How does a small helical protein grip a surface where alanines and leucines lie among charged side chains and exposed backbone? It has to cover the nonpolar patches without stranding polar groups away from water. That is the problem posed by this site on histidinol-phosphatase, and our binder brings two helices and 67 residues to it.

The target sequence: MTLAIFDLDNTLLAGDSDHAWGEFLVEEGLVDAEVYRQANDRFYQEYLNGELDVFEYQRFALQPLSTHSMEELESWREAFMAKKVQPMMLEKAAKLLADHRAQGHTLMIITATNRFITEPIAELLGVDYLIATEPELVNGRFTGEVAGTPSFQEGKVVRLNDWLEAFDETLDGAWFYSDSHNDVPLLKLVQNPVAVDPDPTLEKLANEKGWPVMSLRD

The starting binder: MTELEKKKAQLKKVSRYLAKVQRKVAYYEKYGKSKNDKELLKFLKVQESLYEEIVSNLKKQIAALEQ

Every structure and outcome here is computed, and none is confirmed by experiment. Edits are always to the binder, and each mutant is built from and compared with the best design so far, the incumbent.

How would binding shift if the binder took on Val46→Asp? It is predicted to weaken sharply. Val46, on helix 2, rests against target Glu91, and the mutant finds no reliable docking position. Repulsion between the carboxylates is a likely cause.

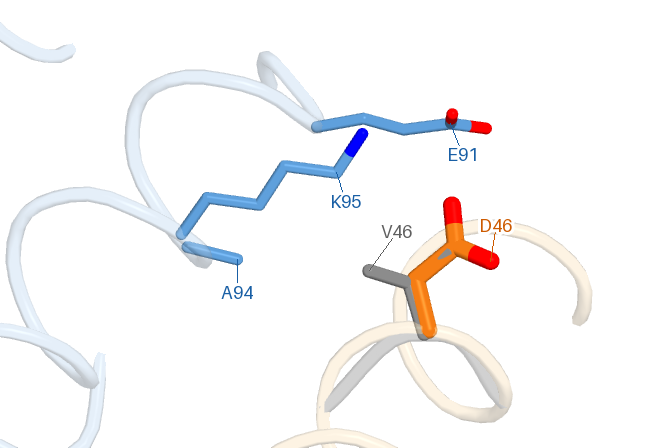
Val46→Asp overlaid on the incumbent's pose, with the old side chain gray, the new one orange, and target Glu91, Ala94 and Lys95 blue. Here and below, any dashes link polar atoms that lie close in one sampled model; only those that persist from model to model count as bonds in the text.

Will the target be held less tightly after Gln10→Asn and Tyr17→Phe? No, far more tightly in the prediction, and both helix 1 edits carry forward. Asn10 keeps the hydrogen bond to the backbone of target Arg101. Tyr17 lies against target Arg101 and Gly126 and hydrogen-bonds to Asp128 and the Val127 backbone; Phe17 gives up those bonds and settles against Leu125 and Gly126. A nonpolar ring may suit this patch better, though neither edit is tested alone.

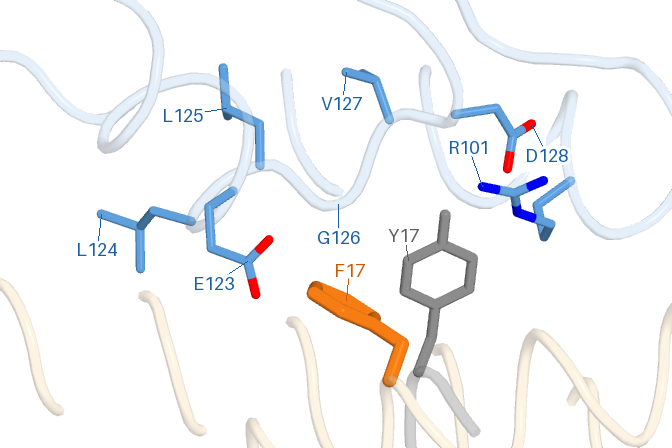
Tyr17→Phe beside target Arg101 and the stretch from Glu123 to Asp128.

Which binds more strongly, Ile54→Met or the incumbent? Neither: they are modelled as about equal, so Ile54 stays. Both side chains reach from helix 2 to target Ala98, Arg101 and Ala102, suggesting that either medium-sized hydrophobe fits.

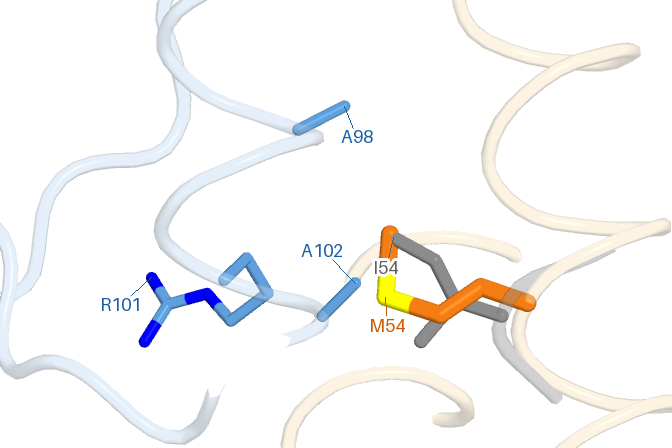
Ile54→Met with target Ala98, Arg101 and Ala102.

Does Phe17→Tyr with Asn36→Thr weaken or strengthen binding? The pair weakens predicted binding. Tyr17 recovers its hydrogen bonds but leaves target Leu125. On helix 2, Asn36 bonds to the backbone of target Ala82 and touches Pro87, whereas threonine only leans on Ala82. Either edit could be responsible, but restoring hydrogen bonds evidently guarantees nothing.

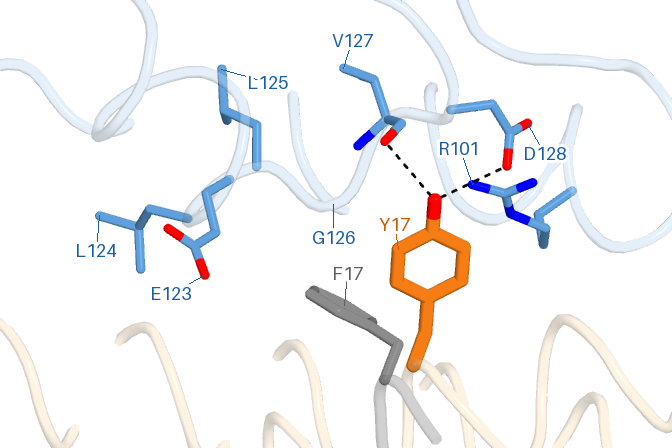
Phe17→Tyr with target Arg101, Leu125, Gly126, Val127 and Asp128.

What would Asn10→Arg and Asn36→Arg do to binding? We expect it to fall steeply. Each asparagine's hydrogen bond to target backbone disappears, leaving Arg10 against target Gly104 and Arg36 against target Lys83. Arginine may be too long for those close bonds, and it brings positive charge near a lysine.

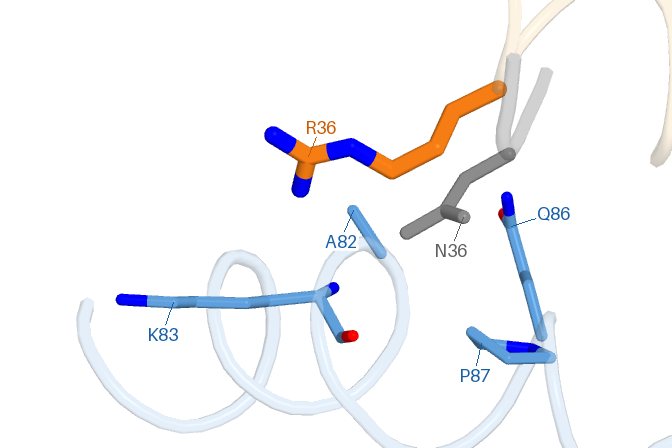
Asn36→Arg near target Ala82, Lys83, Gln86 and Pro87.

Is the grip looser after Asn36→Trp and Ile54→Gly? Yes, much looser, as modelled. Trp36 trades the backbone hydrogen bond for contact with target Ala82 and Lys83. Gly54 has no side chain to cover target Ala98, Arg101 and Ala102, and glycine also tends to destabilize helices. Both edits may contribute.

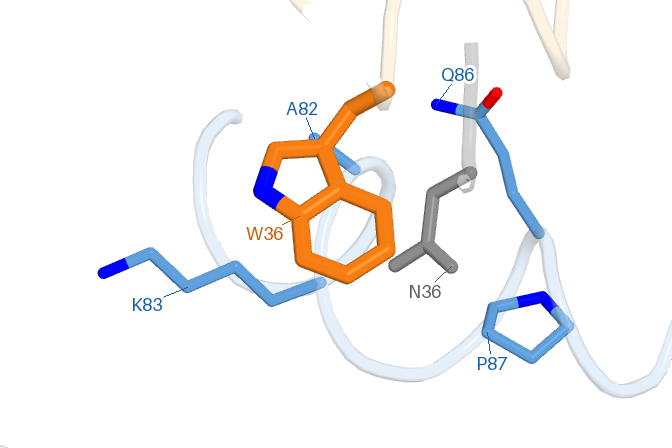
Asn36→Trp with target Ala82, Lys83, Gln86 and Pro87.

How does Val14→Glu rank against the incumbent? The incumbent is predicted to bind far more strongly. Val14, on helix 1, touches target Arg101, and glutamate keeps that contact while adding a salt bridge. But binder Asn10 loses its bond to the Arg101 backbone, and binder Phe43 and Tyr51 lose some packing. The ion pair apparently cannot repay the disturbance around it.

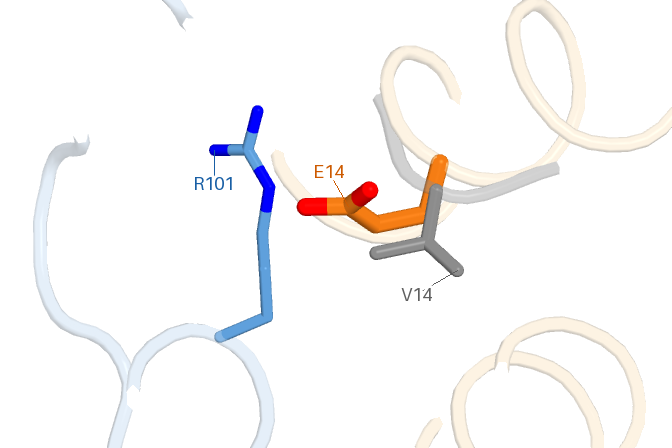
Val14→Glu beside target Arg101.

Do Lys20→Arg and Phe43→Asn help or hurt? They hurt computed binding badly, leaving no convincing complex. In the incumbent, Lys20 on helix 1 pairs with target Glu123, while Phe43 on helix 2 spans target Met89, Leu90, Glu91 and Ala94. Arginine preserves the charge, so suspicion falls on replacing the broad ring with a small amide.

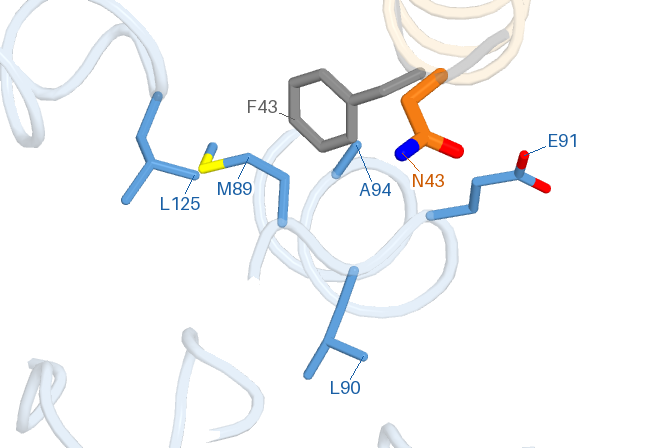
Phe43→Asn placed on the incumbent's pose, among target Met89, Leu90, Glu91, Ala94 and Leu125.

How would affinity respond to Ile54→Trp? A large drop is predicted, and the binder can no longer be placed with confidence. The space by target Ala98, Arg101 and Ala102 accepts isoleucine or flexible methionine, but a rigid indole is probably too bulky.

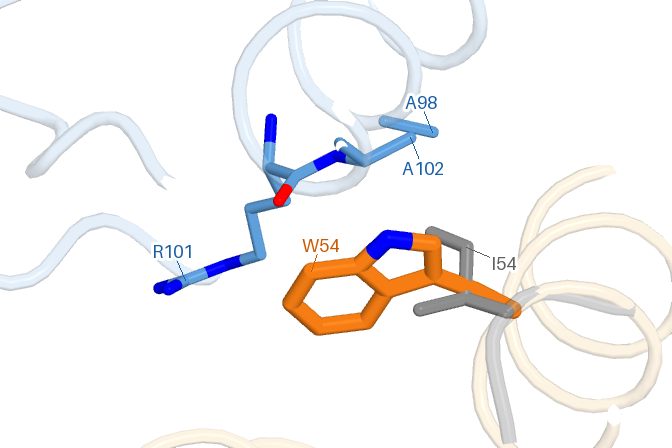
Ile54→Trp with target Ala98, Arg101 and Ala102.

Will Leu44→Pro loosen the hold? Yes, the modelled hold is weaker. Leu44 only grazes target Leu124, and proline makes no lasting contact. Farther off, binder Tyr28 loses its hydrogen bond to target Gln86, and binder Asn36 leaves target Ala82 and Pro87. Proline lacks the backbone hydrogen a helix needs, so it may distort helix 2.

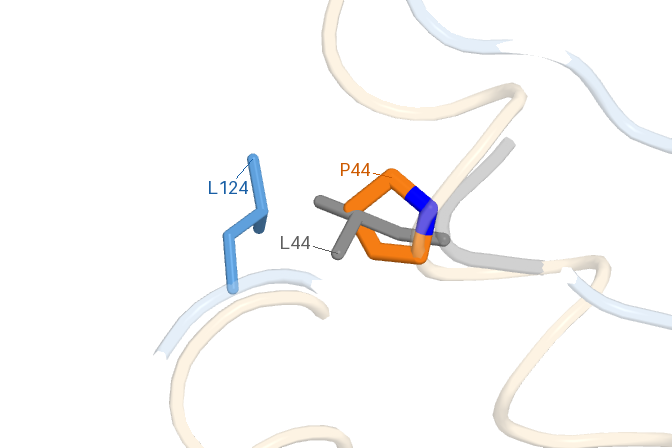
Leu44→Pro near target Leu124.

Which is the stronger binder, Phe43→Leu or the incumbent? The incumbent, by a wide predicted margin. The mutant has no dependable bound arrangement. Leucine is hydrophobic too, so the target patch from Met89 to Ala94 seems to need the ring's size or flatness as well.

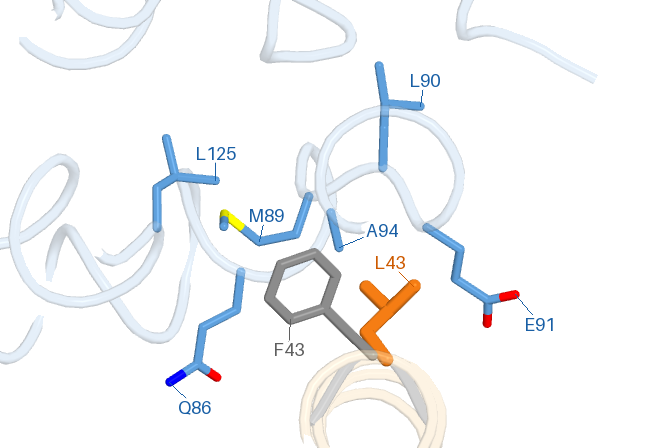
Phe43→Leu overlaid on the incumbent's pose, with target Met89, Leu90, Glu91 and Ala94.

Does Val46→Ala weaken or strengthen binding? Neither; predicted binding is about steady, and Val46 stays. Alanine still touches target Glu91. This suggests that aspartate's trouble here comes from its charge more than from losing valine's bulk.

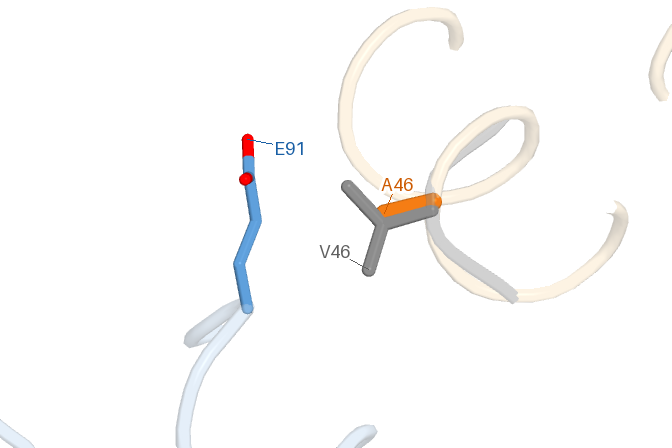
Val46→Ala beside target Glu91.

Where would Leu40→Lys and Lys42→Thr take the affinity? Far lower, according to the prediction. On helix 2, Leu40 lies against target Gln86 and Lys42 just brushes target Glu91; the mutant fails to dock convincingly. Putting a charge at the packed position 40 is the likelier culprit, though the edits are not separated.

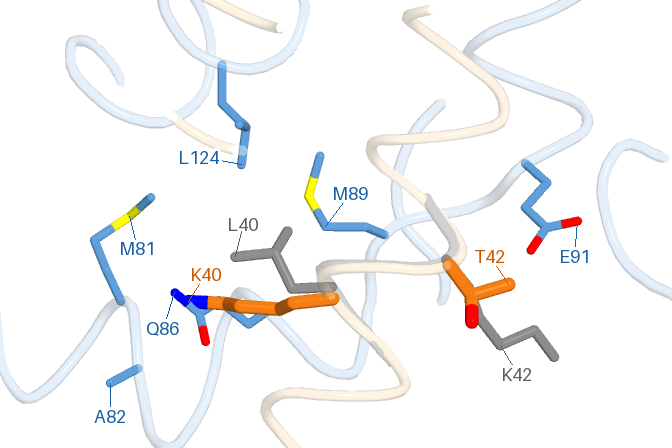
Leu40→Lys and Lys42→Thr set on the incumbent's pose, near target Gln86, Met89, Glu91 and Leu124.

Will the target be bound less tightly after Leu40→Tyr? No, tighter binding is predicted, and this mutant becomes the incumbent. Tyr40 keeps target Gln86 and also reaches Met89, plausibly because the ring covers more surface. Binder Phe17 and Lys24 gain contact with target Leu124, although binder Asn36 loses its hold on target Ala82 and Pro87.

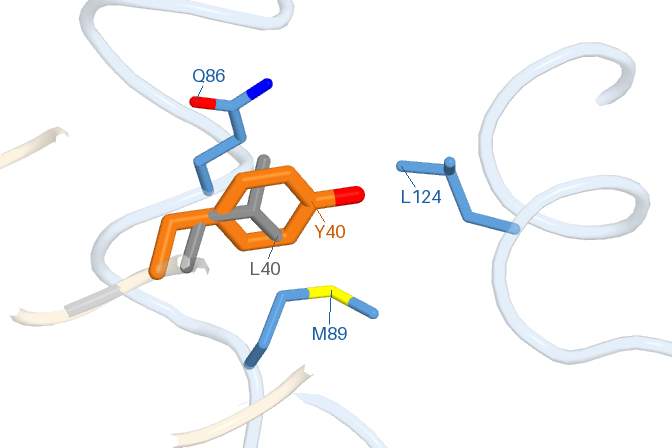
Leu40→Tyr with target Gln86, Met89 and Leu124.

How does Asn10→Tyr with Asn36→Ile compare with the incumbent? Its computed binding is far weaker, with no trustworthy placement. Asn36 by now hardly meets target Pro87, whereas Asn10 still bonds to the target's Arg101 backbone. That points tentatively to the loss of the amide at position 10.

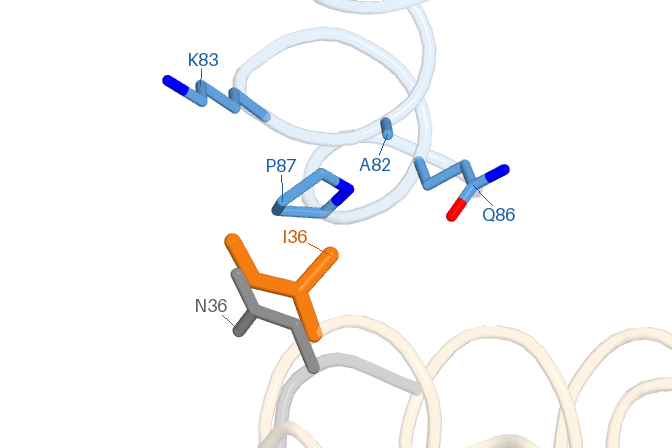
Asn36→Ile laid onto the incumbent's pose, with target Ala82, Lys83, Gln86 and Pro87.

Is binding weakened or strengthened by Phe43→Ile? Greatly weakened, in the model. Isoleucine retains target Met89, Leu90 and Glu91 but misses Ala94, and binder Leu50 loses Ala94 too. As with leucine, a branched aliphatic chain seems unable to replace the ring.

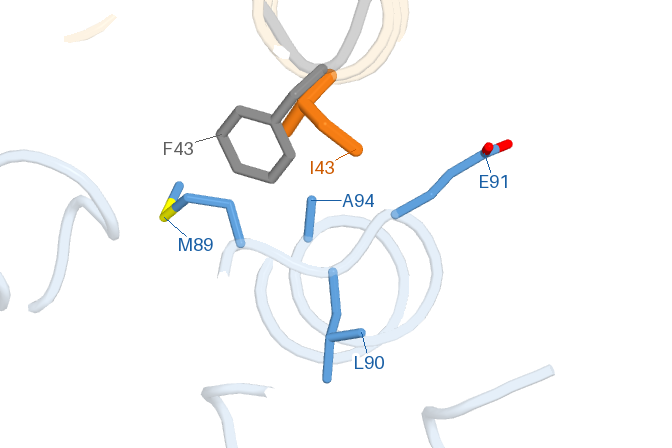
Phe43→Ile among target Met89, Leu90, Glu91 and Ala94.

How would binding move with Lys20→Phe and Tyr51→Glu? It is expected to strengthen, and both edits join the incumbent. Lys20 has no stable partner at this stage, while Phe20 lies across target Glu123 and Leu124. On helix 2, Tyr51 touches target Ala98, whereas Glu51 forms a salt bridge with target Arg101. Binder Lys13 also no longer sits close to that arginine's like charge. New packing and better charge pairing may both help; we cannot divide the credit.

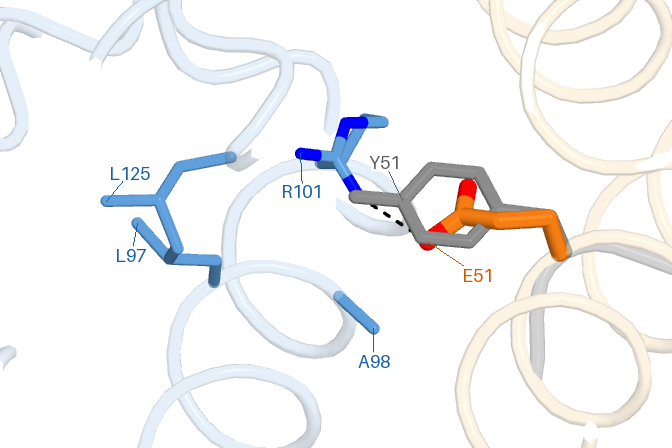
Tyr51→Glu with target Leu97, Ala98, Arg101 and Leu125.

Is the target held less firmly after Lys24→Glu and Glu51→Arg? Yes, far less firmly by prediction, and no credible complex emerges. Lys24, on helix 1, only skims target Leu124, but Glu51 is paired with target Arg101. Turning that attraction into repulsion is a plausible explanation, though Glu24 may share the blame.

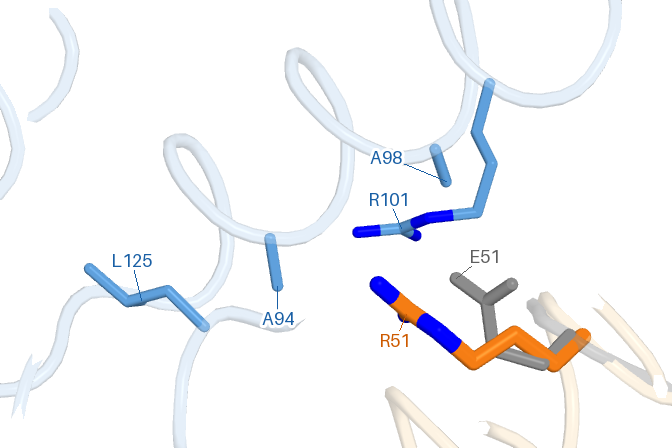
Glu51→Arg superimposed on the incumbent's pose, near target Ala94, Ala98, Arg101 and Leu125.

The best design of the series therefore carries Gln10→Asn, Tyr17→Phe, Lys20→Phe, Leu40→Tyr and Tyr51→Glu. Its interface is confidently modelled, and its predicted binding is far better than that of the start.

Its sequence: MTELEKKKANLKKVSRFLAFVQRKVAYYEKYGKSKNDKEYLKFLKVQESLEEEIVSNLKKQIAALEQ

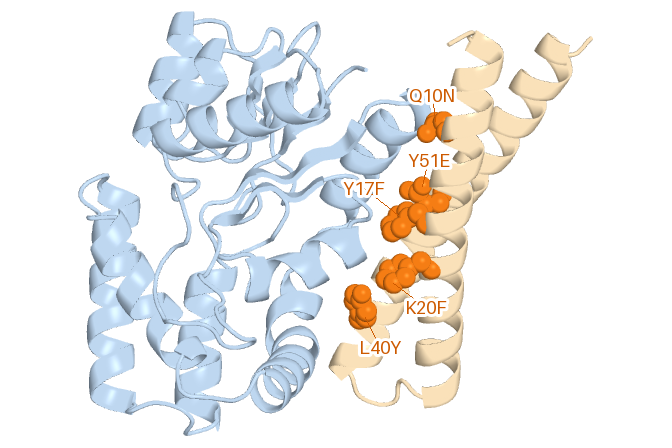
The whole final complex, with the target pale blue, the binder pale orange, and side chains that differ from the start as orange spheres.

So what does this target want? On the binder's helix 2, the predictions favor phenylalanine at 43 over target Met89, Leu90, Glu91 and Ala94, tyrosine at 40 against Gln86, a small uncharged residue at 46, and a medium hydrophobe at 54. From paired edits, they also favor asparagine at 10 for the target's Arg101 backbone, phenylalanines at 17 and 20 along its Glu123 to Gly126 stretch, and glutamate at 51 facing its Arg101. Binder Val14 and Leu50 add packing, while binder Lys13, Tyr28 and Gln47 make polar links to target Asp128, Gln86 and the Leu124 backbone, respectively.

The predictions disfavor acids at binder positions 14 and 46, aliphatic replacements at 43, tryptophan at 54 and proline at 44. With less certainty, they also argue against bulky residues at 10, glycine at 54 and positive charge at 40 or 51. Even a complementary charge needs the proper seat: glutamate pairs with target Arg101 from either 14 or 51, but only at 51 is it part of a design predicted to bind better.